Mutations in an antibody Fv against ribosome modulation factor

The binder covers a largely helical surface of ribosome modulation factor from Saccharophagus degradans, where arginines and acidic residues lie among tryptophans, next to a loop bearing a phenylalanine.

Target sequence: MKRQKRDHTSRAFTRGYQAGVEGRSRSLCPHSTGEIKQSWLTGWREGREDHWNGFNTLAQVQRISNIS

Starting Fv: VH: QVQLQQSGPRLVRPSQTLSLTCAISGDSLIRPRVSWSWIRQSPSRGLEWLGRTIYYNSWINEYAVSVKSRITVNPDTSRNQFTLQLNSVTPEDTALYYCARYSGSSFSGHFDYWGQGTLVTVSS VL: QSALTQPASVSGSPGQSITISCTGTSSDVEDYDFLTWYQQHPDKAPKVLLYYVDERASGVSSRFSGSKSGNTASLTISGLQAEDQADYHCSSRASIGKFVFGGGTKLTVL

All structures and binding effects are computed with a model, not measured. Binder residues are marked HC (heavy chain) or LC (light chain), unmarked residues are the target's, and numbering is sequential along each chain.

The first variant pairs HC Ser58Thr in CDR-H2 with LC Asp54Ser in CDR-L2; neither original residue holds a target contact. It is predicted to bind far more weakly than the starting design. No reliable pose emerges, and the contacts do not explain the loss.

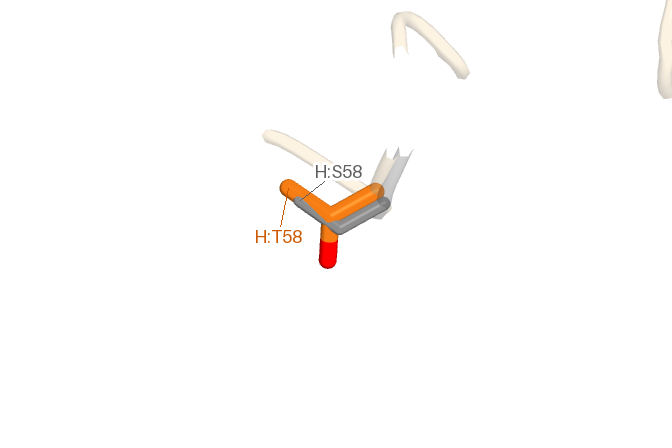
HC Ser58Thr, with the old side chain gray and the new one orange; target residues, blue in other close-ups, are too distant to appear. The close-ups each come from a single predicted structure, whose polar contacts are dashed; the discussion ignores those that don't recur across predictions.

LC Phe34Arg replaces a CDR-L1 ring lying against Trp44, Arg45, Arg48, Glu49 and Trp52, while LC Gly97Leu alters a CDR-L3 residue that grazes Trp52. Predicted binding is much weaker, and the Fv cannot be placed with confidence. Putting a positive charge in place of a ring between two arginines is a plausible cause, although the bulkier leucine may contribute.

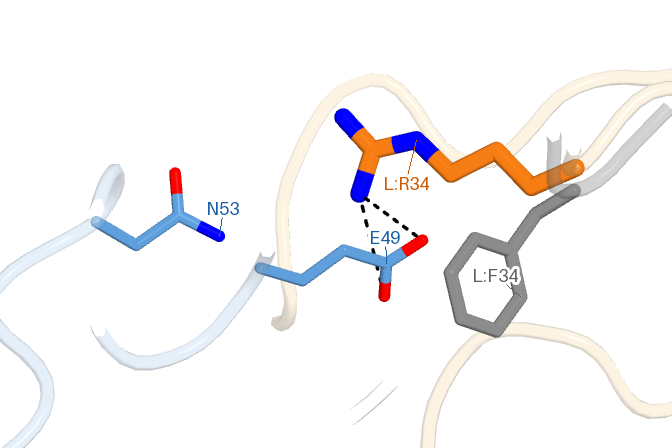
LC Phe34Arg, shown with Glu49 and Asn53.

The next variant combines HC Asn57Gln, LC Asp33Gln and LC Arg93Leu. HC Asn57 has no stable partner, LC Asp33 forms a salt bridge with Arg45, and LC Arg93 pairs with Glu49 while resting on Trp52. This Fv is also predicted to bind far more weakly, so the starting design stands. The pose is uncertain, perhaps because both charge pairs are removed together.

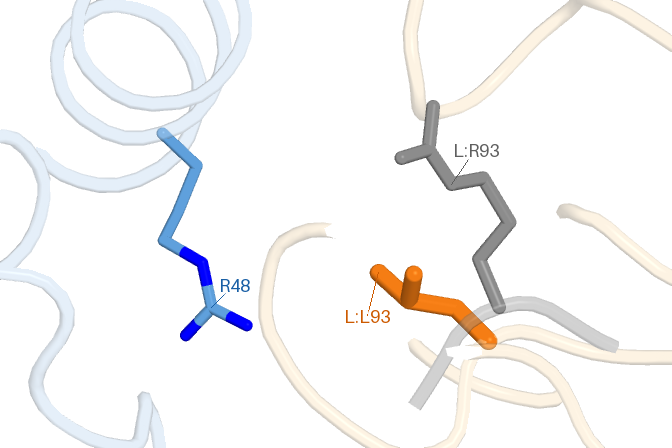
LC Arg93Leu, shown with Arg48.

HC Ile60Arg changes a CDR-H2 residue that brushes Asn53, and HC Ser105Arg a CDR-H3 residue without lasting contacts. The variant is predicted to bind more tightly and becomes the best design so far. HC Arg60 hydrogen-bonds to the Asn53 backbone and HC Arg105 just reaches Glu46, though HC Arg33 loses its packing there. Added positive charge probably suits this acidic stretch.

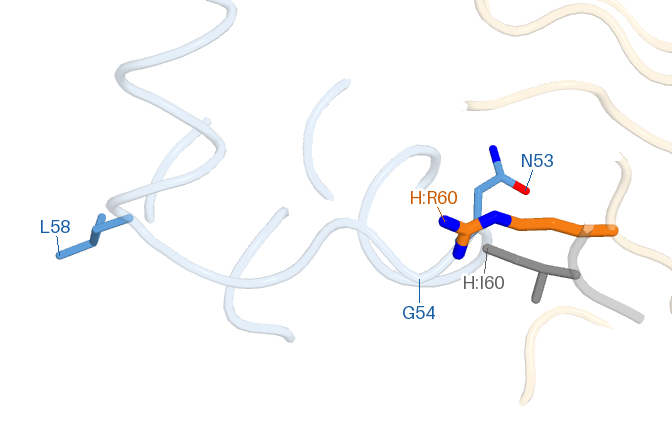
HC Ile60Arg beside Asn53, Gly54 and Leu58.

On that background, HC Ser58Thr and HC His110Ala alter residues with no regular target contact. The model predicts weaker binding, and both are dropped. HC Arg52 and HC Arg60 lose their hydrogen bonds to Asn53, as does LC Glu30 to Arg26, while new bonds form to the Trp52 and Gln60 backbones. Neither mutated residue engages the target, so the effect seems indirect.

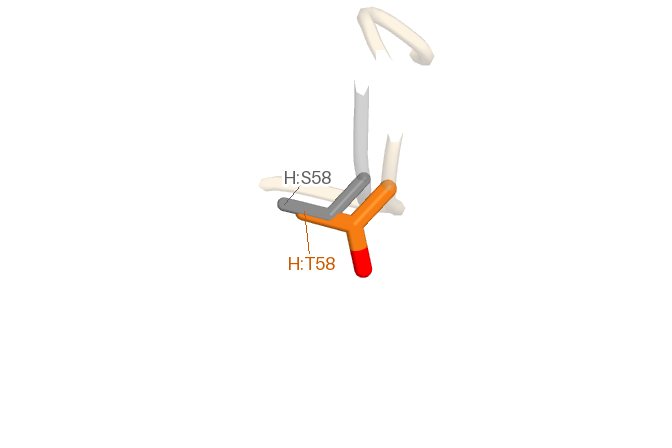
HC Ser58Thr, with no target residue in range.

HC Tyr56Ser, HC Gly104Thr and LC Ser95Pro replace residues that, respectively, lean on Phe55, skim Glu49 and make a backbone hydrogen bond with Trp52. This combination is predicted to bind more weakly and is set aside. The Fv docks differently: HC Ser56 meets Asn53, Gly54 and Phe55, HC Thr104 bonds to Arg63, and LC Pro95 to Arg45. Proline's constrained backbone may disturb CDR-L3, but its effect is not isolated.

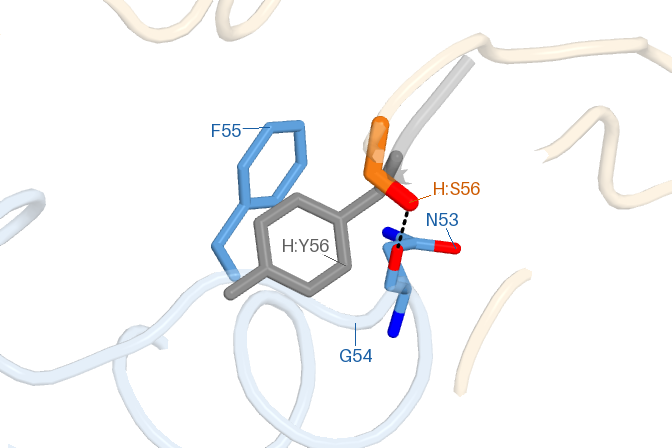
HC Tyr56Ser with Asn53, Gly54 and Phe55.

HC Tyr56Ser again removes the ring on Phe55, now alongside LC Glu55Lys, at a site without contacts, and LC Ile96Ser, at the edge of Trp52. Predicted binding is tighter, making this the best design so far. HC Ser56 retains Phe55 and bonds to the Asn53 backbone, HC Arg52 bonds to the Trp52 backbone, and HC Arg60 lies against Gly54. CDR-H2 may be settling closer, though the LC mutations could help without adding contacts.

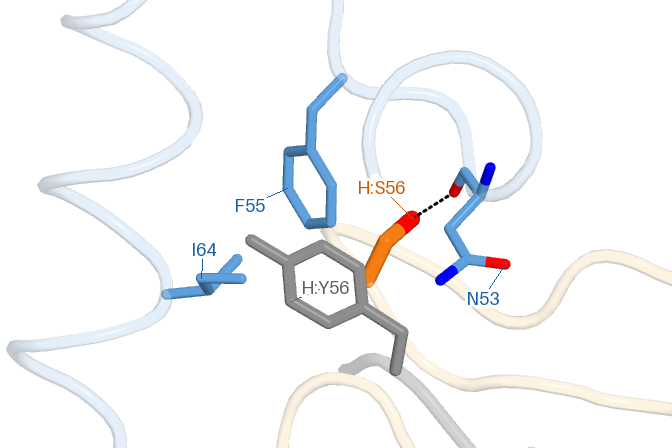
HC Tyr56Ser with Asn53, Phe55 and Ile64.

HC His110Ala and LC Asp54Ser both affect residues lacking a consistent target partner. Predicted binding is about the same, and neither is kept. The new residues also stay clear; elsewhere, a salt bridge gained between HC Arg105 and Asp50 may offset one lost between LC Asp33 and Arg45.

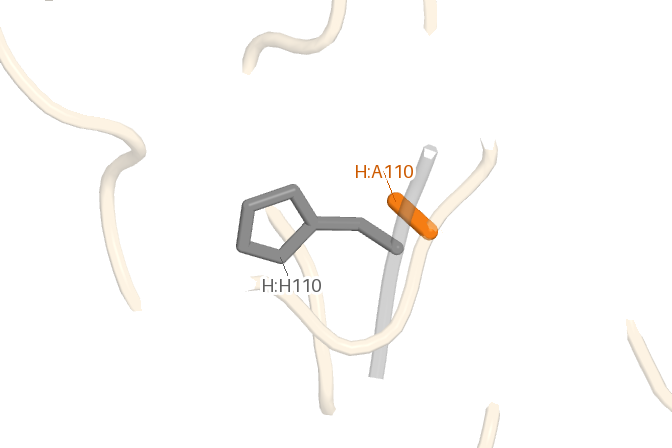
HC His110Ala, with no target residue nearby.

In CDR-L1, LC Glu30Tyr changes a residue whose backbone bonds to Arg26, and LC Tyr32Val one that no longer keeps its initial contacts with Trp44, Arg48 and Trp52. The variant is predicted to bind about as tightly and is not adopted. Neither replacement engages the target, but new HC packing against Phe13, Ile64 and Ile67 may compensate for lost polar contacts.

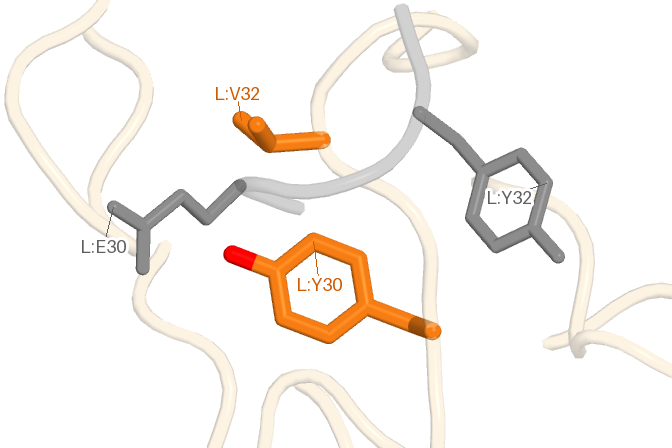
LC Glu30Tyr and LC Tyr32Val, with no target residue close enough to draw.

HC Asn57Phe enlarges a residue now loosely touching Phe55, Gln60, Arg63 and Ile64, while HC Arg60Ser removes the side chain on Asn53 and Gly54. With little change in predicted binding, the best design so far stays. HC Phe57 fits against Phe55, Gln60 and Arg63, whereas HC Ser60 loses touch, so gain and loss may cancel.

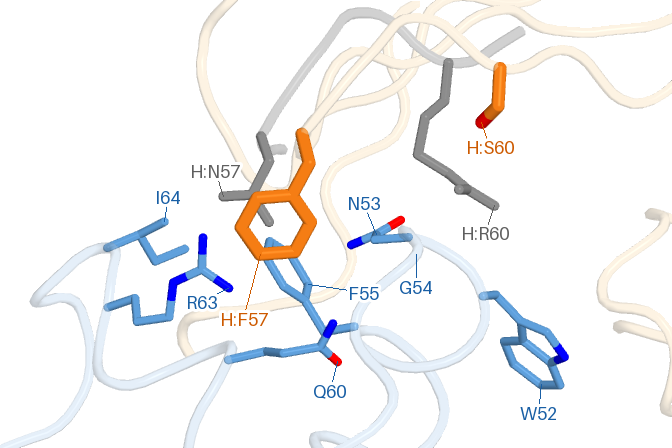
HC Asn57Phe and HC Arg60Ser near Asn53, Gly54, Phe55, Gln60 and Arg63.

Another variant introduces HC Ser56Trp, LC Tyr32Phe and LC Asp33Trp. Beforehand, HC Ser56 contacts Asn53 and Phe55, LC Tyr32 is unengaged, and LC Asp33 touches Arg26 and pairs with Arg45. It is predicted to bind comparably and is not carried forward. HC Trp56 covers Gly54, Phe55 and Ile64, and LC Trp33 covers Arg26, Leu41 and Arg45, suggesting that broader packing substitutes for polar bonds.

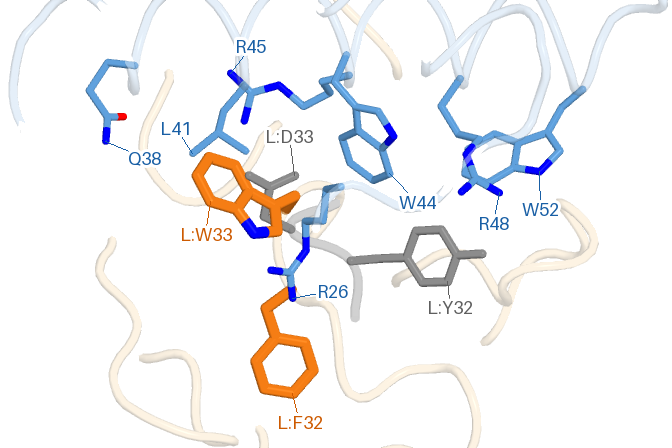
LC Asp33Trp and LC Tyr32Phe near Arg26, Leu41, Trp44 and Arg45.

LC Tyr52Asn takes away a ring resting on Arg45, and LC Ser96Phe adds one where serine grazes Trp52. The pair weakens predicted binding and is discarded. LC Asn52 loses contact, while LC Phe96 presses against Arg45, Arg48 and Trp52. The pose shifts and HC Tyr102 loses its hydrogen bond to Glu49, so the new packing may come at the expense of established contacts.

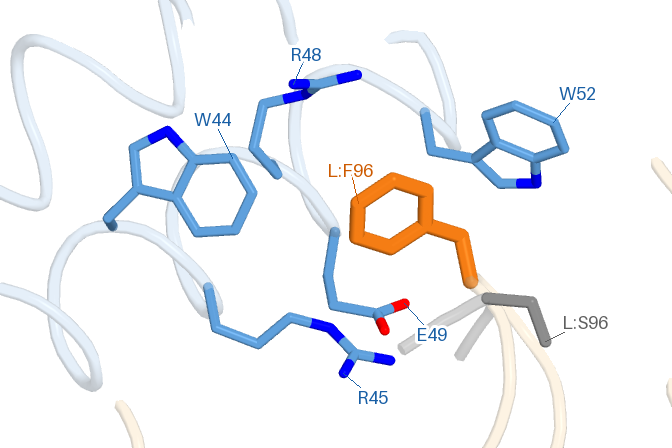
LC Ser96Phe among Trp44, Arg45, Arg48, Glu49 and Trp52.

HC Ser56Tyr, HC Arg60Ile and LC Ser96Ile restore starting residues, replacing both HC partners of the Asn53 backbone and a serine bordering Trp52. The result is predicted to bind more weakly and is not retained. In a displaced pose, HC Tyr56 spreads over Phe55, Gln60, Arg63 and Ile64, while HC Ile60 only brushes the target. That wider contact apparently fails to repay the looser hold on Asn53.

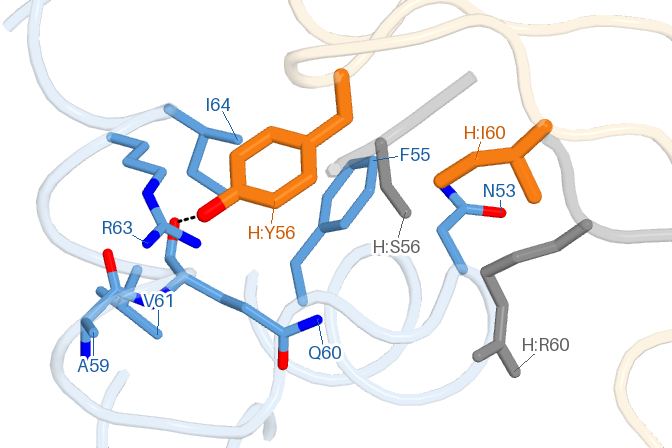
HC Ser56Tyr and HC Arg60Ile near Asn53, Phe55, Gln60, Arg63 and Ile64.

HC Gly104His adds a side chain where glycine skims Glu49, and LC Tyr52Glu swaps the ring on Arg45 for an acid. Weaker binding is predicted, leaving the best design so far unchanged. HC His104 hydrogen-bonds to Glu46 and Arg63, and LC Glu52 pairs with Arg45. However, the Fv moves, and HC Arg33 trades its salt bridge with Asp50 for one with Glu46 and nears the like-charged Arg63, which may outweigh the gains.

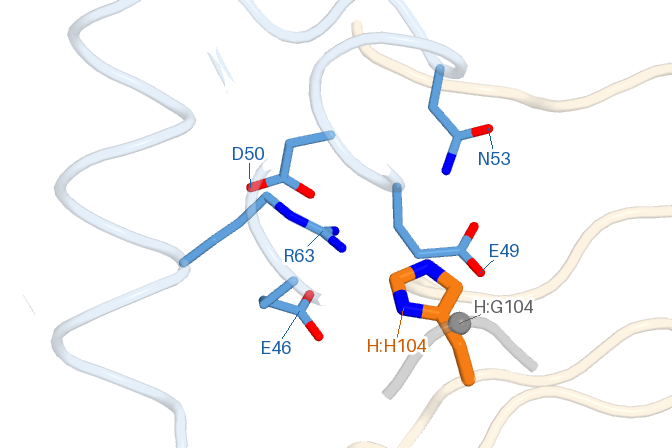
HC Gly104His with Glu46, Glu49, Asp50, Asn53 and Arg63.

HC Ser56Met replaces the serine contacting Asn53 and Phe55, and HC Gly104Tyr the glycine beside Glu49. This variant is predicted to bind more tightly, and both mutations are kept. HC Met56 lies against Asn53 and Phe55. HC Tyr104 stretches along Glu46, Glu49 and Asp50 and hydrogen-bonds to Asp50 and Asn53. Elsewhere, LC Glu30 gains a salt bridge with Arg48 as LC Asp33 loses its own with Arg45. The tyrosine plausibly fills space while satisfying polar groups, although the flexible methionine may share the credit.

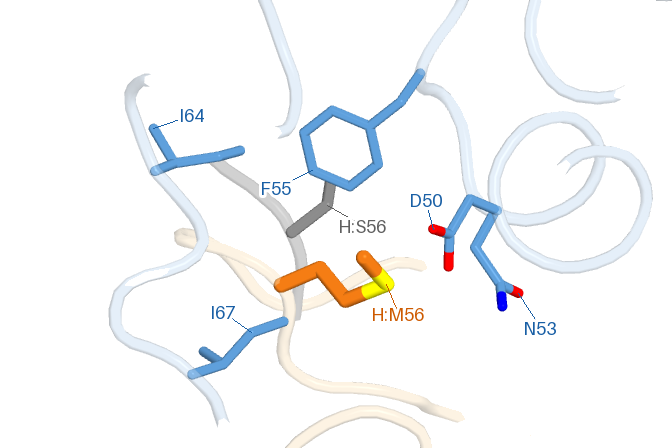
HC Ser56Met with Asp50, Asn53, Phe55, Ile64 and Ile67.

That variant is the best overall, carrying HC Tyr56Met, HC Ile60Arg, HC Gly104Tyr, HC Ser105Arg, LC Glu55Lys and LC Ile96Ser. It is predicted to bind far more tightly than the starting Fv, with moderate confidence in the modelled interface.

Final Fv: VH: QVQLQQSGPRLVRPSQTLSLTCAISGDSLIRPRVSWSWIRQSPSRGLEWLGRTIYMNSWRNEYAVSVKSRITVNPDTSRNQFTLQLNSVTPEDTALYYCARYSYRSFSGHFDYWGQGTLVTVSS VL: QSALTQPASVSGSPGQSITISCTGTSSDVEDYDFLTWYQQHPDKAPKVLLYYVDKRASGVSSRFSGSKSGNTASLTISGLQAEDQADYHCSSRASSGKFVFGGGTKLTVL

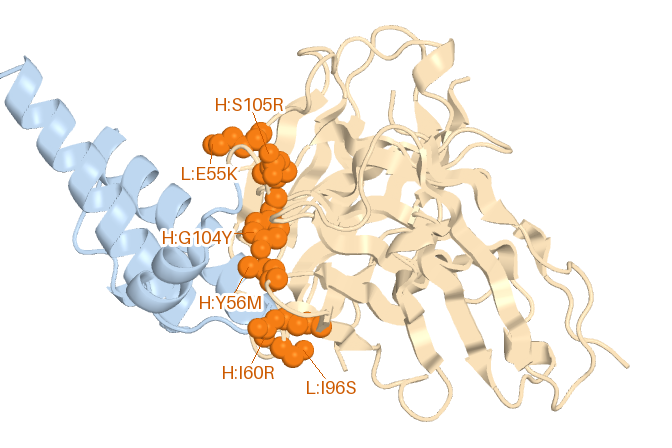
The final complex, with the target pale blue, the binder pale orange and the mutated side chains as orange spheres.

Although no mutation is tested alone, the predictions favor a recognizable pattern. The tryptophan and arginine patch suits aromatic rings at LC 34 and LC 52. The acidic stretch of Glu46, Glu49 and Asp50 suits arginines at HC 33 and LC 93, together with tyrosines at HC 102 and HC 104 that both pack and hydrogen-bond. Around Asn53 and Phe55, the favored designs carry serine or methionine at HC 56, touching both, and arginine at HC 60, though serine is tolerated there alongside HC Phe57. The predictions disfavor combinations that put a positive charge at LC 34, remove the LC 52 ring, neutralize LC 33 and LC 93 together, or include LC Ser95Pro or HC Ser58Thr. They also disfavor extra contacts gained by moving the Fv out of its pose.